Scientist: The target is a peptidase A2 domain-containing protein from unclassified Candidatus Omnitrophota, possibly just one domain of it: MNKFNLDADKGIILCKAKLTNKKSSVILKLAVDTGASATMVSIEAAMAIGINPSRSIHSVEVSTASGMILAPIIKIPSFKCFGVEVKNLQVFCHTLPPQSPVEGLLGLNFLKDAKVIIDFSRNIIEIPHKIWGRSVYF

The starting design is an 84-residue minibinder: MKKFKITDIKQGKNEIIIEATYGDRSYILEAVKDDDDDDVYTFILYDKDTGKTLFYISLYVDNNPKKVLKQAKRLLRYVITMLQ

Structure prediction before any mutation:
């Protein structure tokens, strides 16, 4: 079972994600958002690993506080978070406010096959490791 | 054909300043250690001729001078060529 310390920032569960494209890697600060169906990274994060979001042929409409926007979809060749790697994870790209404490949101398309346990009393996040039927269901 | 060339690097304890040219334009990238987290650097790219900020991002990079410099050089090349 994998355990990860919660970030001390109140109201936001923060995590580190390693994004790799070819020989370029970055480690981003993301907010865990179980209310988001898709993972989002900043446009700047995509550019930092050599991916140009403006060249994507696919986009998604995203509802924001100020209205609907059209956000490009890209594939991240290797997306590693919480000790789990997802190949070719689809994410959408958008600009974050300049004061944003994160470079994106970790959404359900990353978490969909995981059991995520948030233990606030111990200040940890646990993700059960799945290897050859080692998963335990209640 | 535009050529990318690093023309100067100044590396201090808490910051790196890289100058580069791409075609006829000059650029500066600053990598500055975060005040609150020794493992975080903010990378800021600006057009040297206009002073306009073109790009910035905060990344986890181990507080290792060689790793920070490598990340800074890579960002500089990728972002400058992509902004064309």
């Amino acid at each position: 079972m994998n355990k990860f310390n919660l970030d001390a920032d109140k109201g936001i569960i923060l995590c580190k994600a390693k994004l790799t494209n070819k020989k370029s890697s970055v480690i981003l600060k993301l907010a865990v958002d179980t209310g988001a169906s898709a993972t989002m990274v900043s446009i700047e994060a995509a550019m930092a690993i050599g991916i140009n979001p403006s060249r994507s042929i696919h986009s998604v409409e995203v509802s924001t506080a100020s209205g609907m926007i059209l956000a490009p979809i890209i594939k991240i060749p290797s997306f590693k978070c919480f000790g789990v790697e997802v190949k070719n994870l689809q994410v959408f790209c958008h600009t974050l406010p300049p004061q944003s404490p994160v470079e994106g949101l970790l959404g359900l398309n990353f978490l969909k096959d995981a059991k995520v346990i948030i233990d606030f009393s111990r200040n940890i996040i646990e993700i059960p490791h799945k290897i050859w039927g080692r998963s335990v269901y209640f | 054909m535009k050529k990318f060339k690093i023309t100067d690097i100044k590396q201090g304890k808490n910051e790196i300043i890289i100058e580069a040219t791409y075609g006829d334009r000059s650029y500066i990238l600053e990598a500055v250690k975060d005040d609150d987290d020794d493992d975080v650097y903010t990378f800021i790219l600006y057009d040297k001729d206009t002073g306009k900020t073109l790009f910035y991002i905060s990344l986890y990079v181990d507080n290792n001078p060689k790793k920070v410099l490598k990340q800074a050089k890579r960002l500089l090349r990728y972002v400058i060529t992509m902004l064309q």

Where do they meet?

Colleague: The binder's fifth strand and its helix cover a target strand, Ser24 to Lys29, and the helix and loop from Glu44 to Asn52, with Lys16 and Glu103 nearby. Nothing here is measured: structures and outcomes alike come from computational prediction. Each mutant is compared with the parent, the best design so far.

Scientist: Leu75, in the binder's helix, packs against the target's Ala48. Is L75F predicted to bind less well than the parent?

Colleague: Yes, far less well, and no reliable complex emerges. A phenyl ring probably needs more room than the space over Ala48 allows.

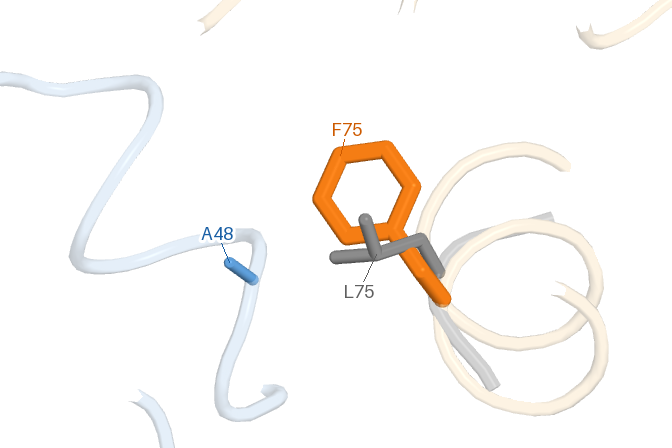
L75F overlaid on the parent's pose near Ala48, with the old side chain gray, the new one orange and target residues blue. Here and below, any dashes link polar atoms that lie close in one sampled model; some don't hold up in repeat predictions, and the text doesn't count them.

Scientist: On the binder's strand, Leu59 rests on the target's Val26. Does L59E enhance predicted binding?

Colleague: No, it reduces it sharply, leaving the binder's placement uncertain. Burying a carboxylate against valine would strip away its water with little in return.

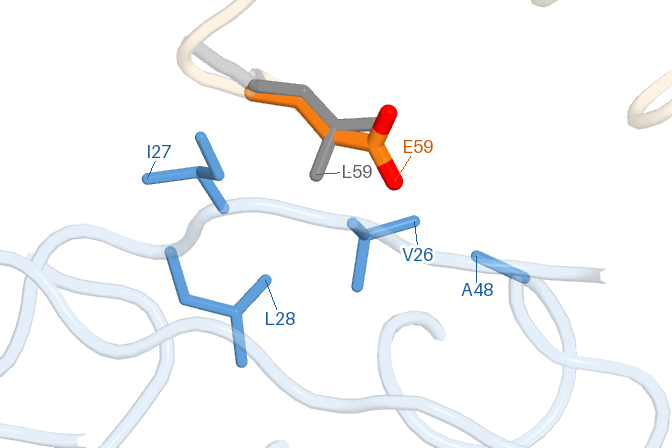
L59E on the parent's pose, with target Val26, Ile27, Leu28 and Ala48.

Scientist: The binder's Met82 lies on target Met47, Gly50, Ile51 and Asn52, where that helix runs into a loop. True or false: M82R would cost some binding.

Colleague: True, much of the predicted binding is lost, with no dependable pose. Arginine is also long and flexible, but its charged tip presumably suits this uncharged patch poorly.

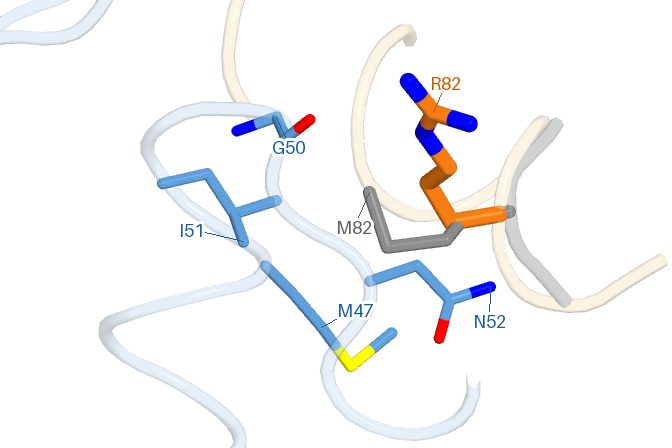
M82R on the parent's pose, with target Met47, Gly50, Ile51 and Asn52.

Scientist: Gln71 of the binder only grazes target Ser25, Val26 and Ala48. Might Q71A be expected to bind more poorly?

Colleague: Yes, far poorer binding is expected, and the complex becomes uncertain. Such light contacts don't explain so large an effect.

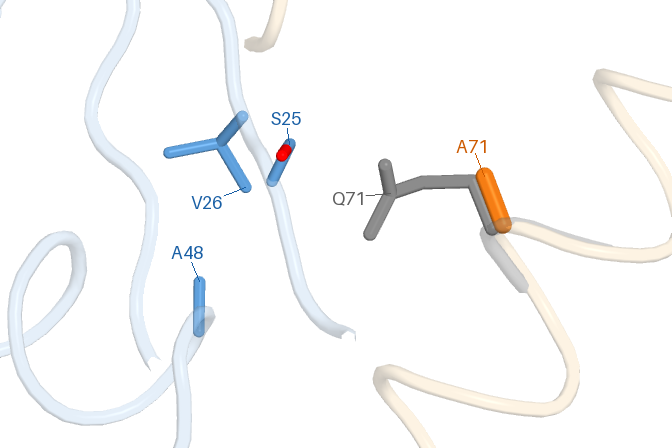
Q71A on the parent's pose, with target Ser25, Val26 and Ala48.

Scientist: The binder's strand sets Phe55 against target Glu44 and Met47. Does F55I push predicted affinity up or down?

Colleague: Far down, with no convincing arrangement of the two chains. Isoleucine is hydrophobic too, but it may lack the reach and flat face to cover Met47.

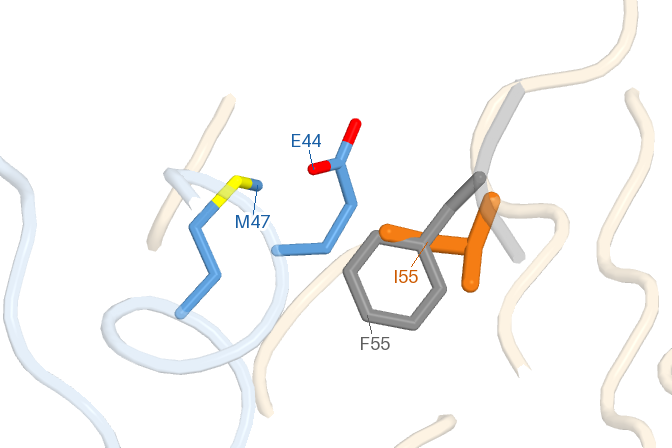
F55I on the parent's pose, with target Glu44 and Met47.

Scientist: Ser58, on the same strand, just brushes the target's Glu103. Does S58N bind less well in the model?

Colleague: No, it binds better and becomes the parent. Asn58 makes a backbone hydrogen bond to Glu103, and the binder's Tyr78 now packs against target Ala48. Since that bond uses the backbone, the gain may reflect a small change in how the binder sits.

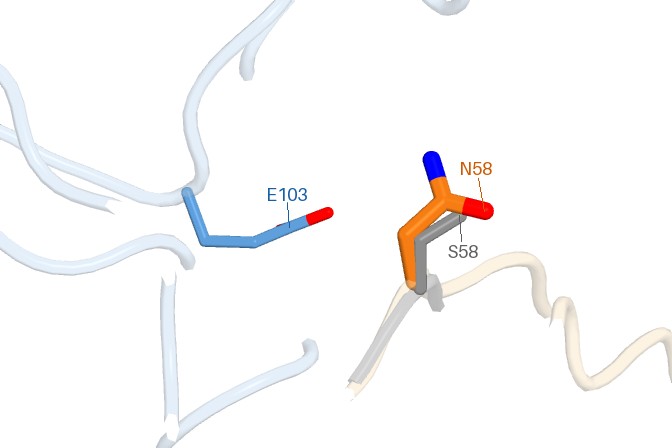
S58N beside target Glu103.

Scientist: The binder's Tyr56 has glancing contact with target Glu44 and Pro98. Does Y56R enhance binding?

Colleague: Yes, it is predicted to, so Arg56 joins Asn58 in the parent. The contacts stay just as faint. A positive charge near Glu44 could help, though no salt bridge appears.

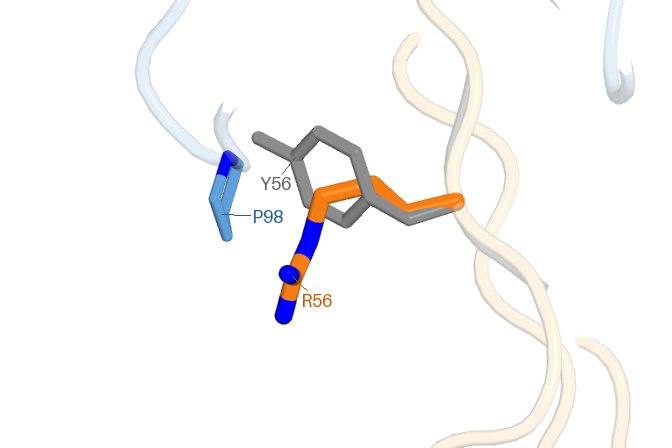
Y56R beside target Pro98.

Scientist: Take that arginine, skimming Glu44 and Pro98. True or false: R56K would cost some binding.

Colleague: True, predicted binding falls. Lysine still grazes Glu44 but loses Pro98. Charge alone seems insufficient, and arginine's longer reach or flat guanidinium group may matter.

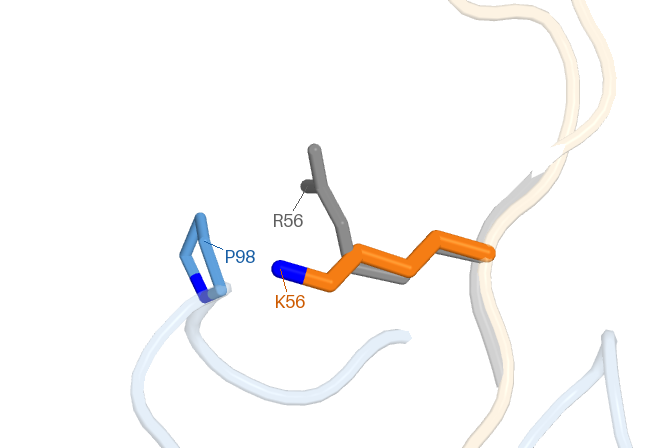
R56K beside target Pro98.

Scientist: The binder's Tyr60 packs against target Lys16, Ile27, Leu28 and Lys29, and forms a backbone-to-backbone hydrogen bond with Ile27. Might Y60W bind more poorly?

Colleague: Yes, poorer binding is expected. Tryptophan keeps all those contacts, including the bond, so they don't account for the drop. Perhaps the larger ring fits less comfortably.

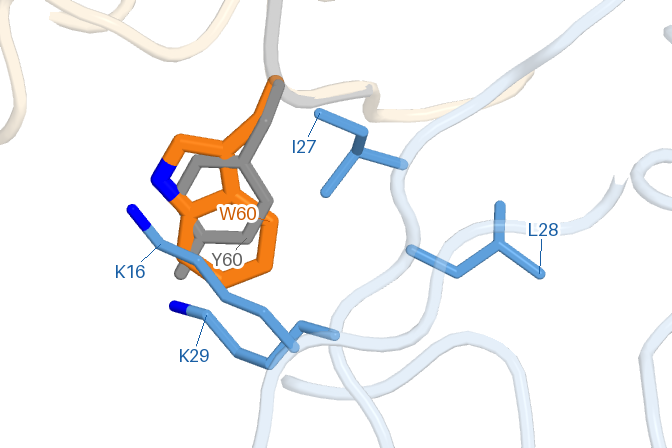
Y60W with target Lys16, Ile27, Leu28 and Lys29.

Scientist: Back to the binder's Arg56, at the fringe of Glu44 and Pro98. Which way does R56A move affinity?

Colleague: Down, in the prediction. Like lysine, alanine keeps a faint contact with Glu44 and misses Pro98. Tyrosine reached Pro98 but also trails arginine, so reach and charge may count together.

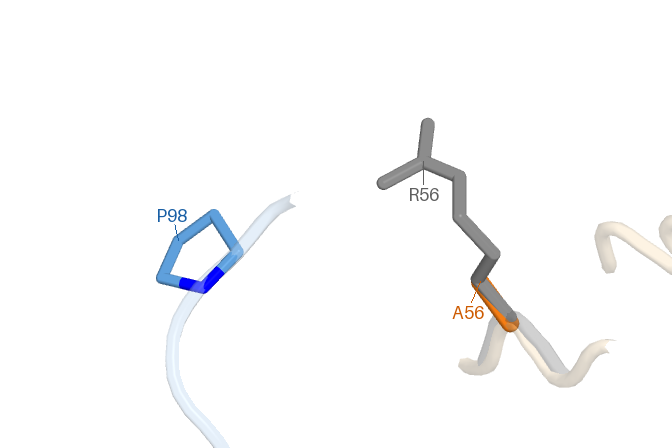
R56A beside target Pro98.

Scientist: The binder's Phe55 covers target Glu44 and Met47. Does F55Y bind less well than the parent?

Colleague: Yes, far less well by prediction, and no trustworthy pose remains. The swap adds only a hydroxyl, which may be crowded or buried without a partner. Taken with isoleucine, that suggests a close match to phenylalanine's shape.

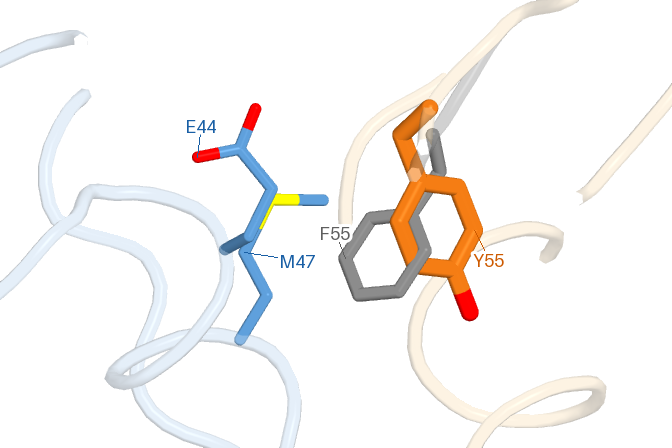
F55Y on the parent's pose, with target Glu44 and Met47.

Scientist: Leu83, near the end of the binder's helix, also packs against the target's Met47. Does L83V enhance binding?

Colleague: No, predicted binding is about unaltered, and the parent stays. Valine only brushes Met47, and the binder's Tyr78 comes off Ala48. Neither contact seems essential.

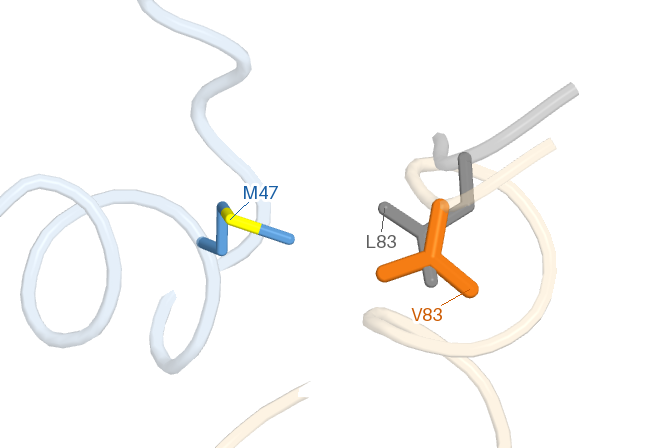
L83V beside target Met47.

Scientist: The binder's Tyr60 lies by target Lys16 and along Ile27 to Lys29. True or false: Y60K would cost some binding.

Colleague: True, the predicted loss is large, and the binder has no clear placement. The swap removes the ring and brings a positive charge near two target lysines, which plausibly repel it.

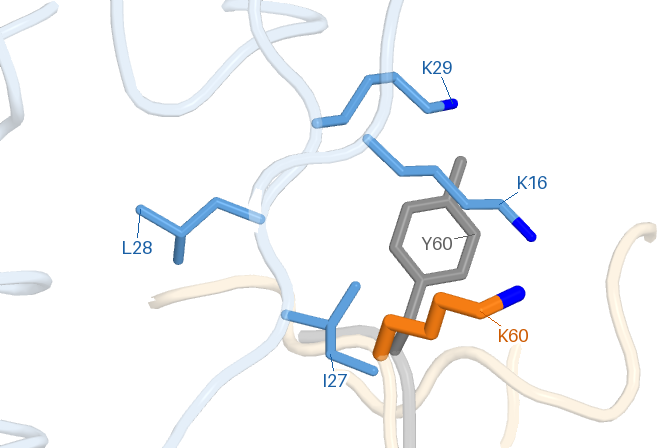
Y60K on the parent's pose, with target Lys16, Ile27, Leu28 and Lys29.

Scientist: In the present parent, Gln71 lightly touches only target Ser25 and Val26. Might Q71A bind more poorly in this background?

Colleague: Yes, much poorer binding is expected, again without a reliable complex. Glutamine may support the binder's own structure or shield the neighbouring packing, but its contacts don't settle that.

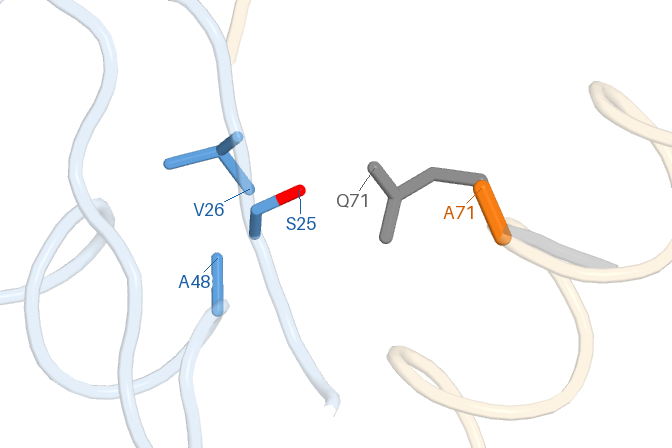
Q71A on the parent's pose, with target Ser25, Val26 and Ala48.

Scientist: What about L75A, at the binder's leucine over target Ala48? Does affinity go up or down?

Colleague: Steeply down, in the model. Alanine scarcely reaches Ala48. The binder's Phe55 loses Met47, its Tyr78 loses Ala48, and its Arg74 leaves Ser24 to pack against target Lys23 and hydrogen-bond to that backbone. With phenylalanine apparently too big and alanine too small, leucine looks like a spacer that seats the helix.

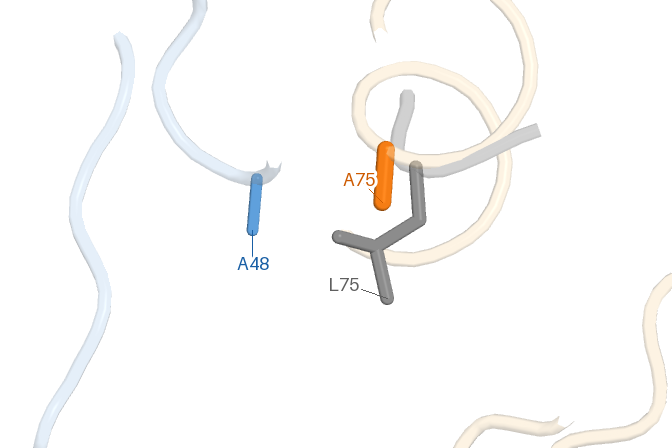
L75A beside target Ala48.

Scientist: The binder's Asn58 has that backbone hydrogen bond to target Glu103. Does N58V bind less well?

Colleague: No, about as well in the prediction, and the parent keeps asparagine. Valine makes the same bond, so the amide side chain seems dispensable. Why both do better than serine is unclear.

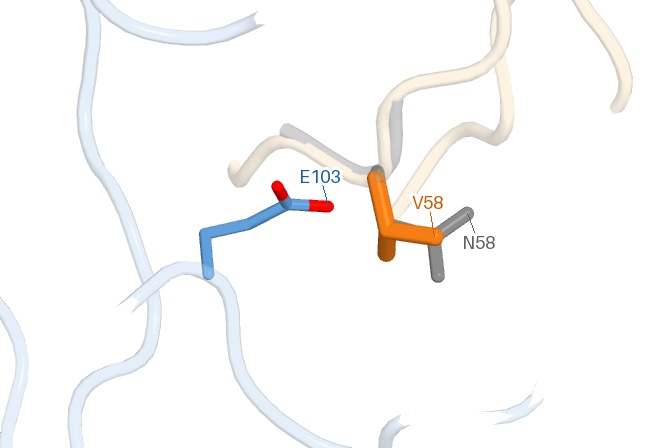
N58V beside target Glu103.

Scientist: Return to the binder's Leu83, against target Met47. Does L83E enhance predicted binding?

Colleague: No, it is much the same, so leucine stays. Glu83 trades Met47 for a backbone hydrogen bond to target Asn52 and packing against target Arg55. The helix end is probably exposed enough to accommodate a charge.

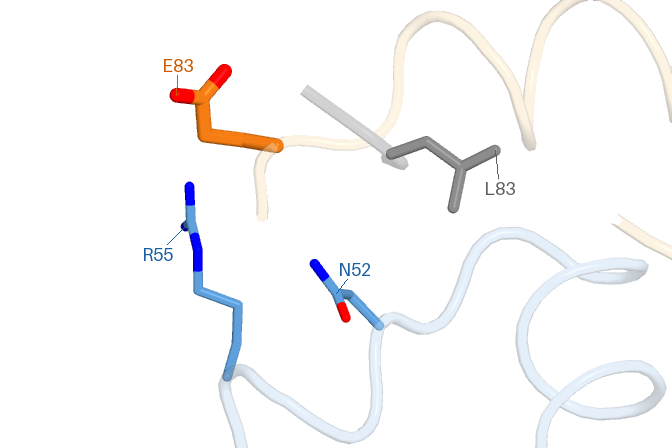
L83E with target Asn52 and Arg55, the parent overlaid on the mutant's pose.

Scientist: Arg74, in the binder's helix, packs against the target's Ser24. True or false: R74W would cost some binding.

Colleague: True, a great deal of predicted binding goes. Tryptophan packs against Ser24 and even hydrogen-bonds to it, but the binder's Tyr78 loses Ser24 and Ala48, and its Val79 loses Met47. The rigid ring may prop the helix away from the target.

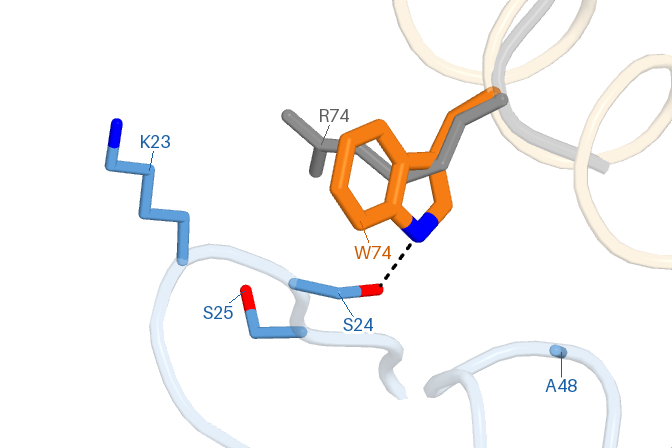
R74W with target Lys23, Ser24, Ser25 and Ala48.

Scientist: With the same Arg74 on Ser24, might R74T be expected to bind more poorly?

Colleague: No, it should bind better, and it becomes the parent. Threonine hardly touches Ser24, but the binder's Tyr78 now hydrogen-bonds to that serine. The binder's loop residue Asp37 gains a salt bridge with target Lys29, while Leu83 comes off Met47. A small side chain probably gives Tyr78 room, the reverse of tryptophan's effect.

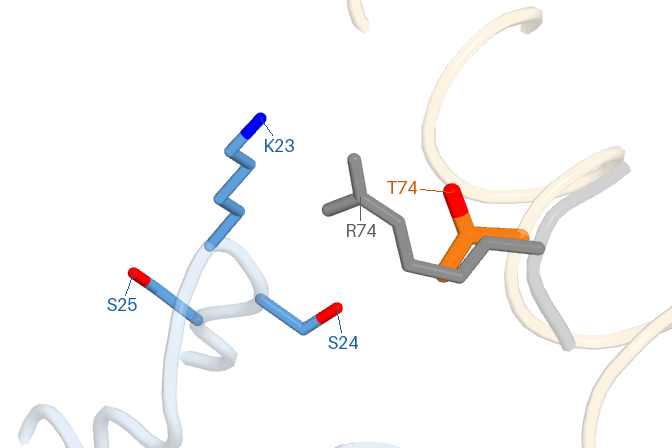
R74T with target Lys23, Ser24 and Ser25.

Scientist: Which design comes out best overall?

Colleague: The one carrying Y56R/S58N/R74T, predicted to bind far better than the start, with a confidently modelled interface: MKKFKITDIKQGKNEIIIEATYGDRSYILEAVKDDDDDDVYTFILYDKDTGKTLFRINLYVDNNPKKVLKQAKTLLRYVITMLQ

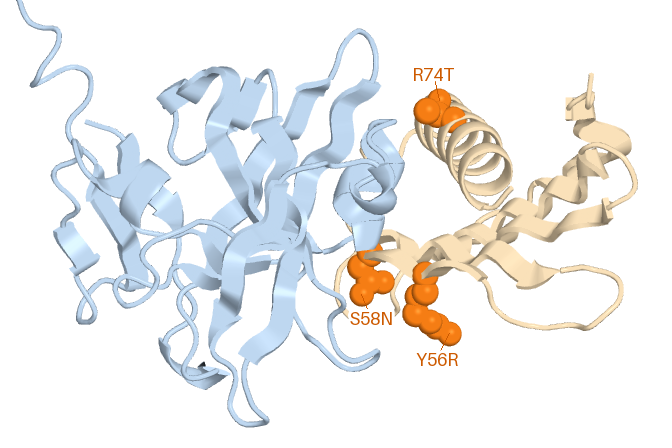
The final complex, with the target pale blue, the binder pale orange and the changed side chains as orange spheres.

Scientist: So what does this target want from a binder?

Colleague: The predictions favor a closely fitted, mostly nonpolar core: the binder's Phe55 on Glu44 and Met47, Leu59 on Val26, Leu75 on Ala48, and Met82 from Met47 to Asn52. They also favor Tyr60 along the target's strand, and Gln71 despite its sparse contacts. Ile57, Tyr78 and Val79 pack against the target too, though no swap tests them.

The predicted gains lie around that core: arginine at 56, asparagine or valine at 58 with a backbone bond to target Glu103, and a small residue such as threonine at 74. Position 83 tolerates leucine, valine or glutamate. The predictions argue against charges at 59 or 82, lysine or tryptophan at 60, reshaping the side chains at 55 or 75, trimming 71 to alanine, and a bulky ring at 74.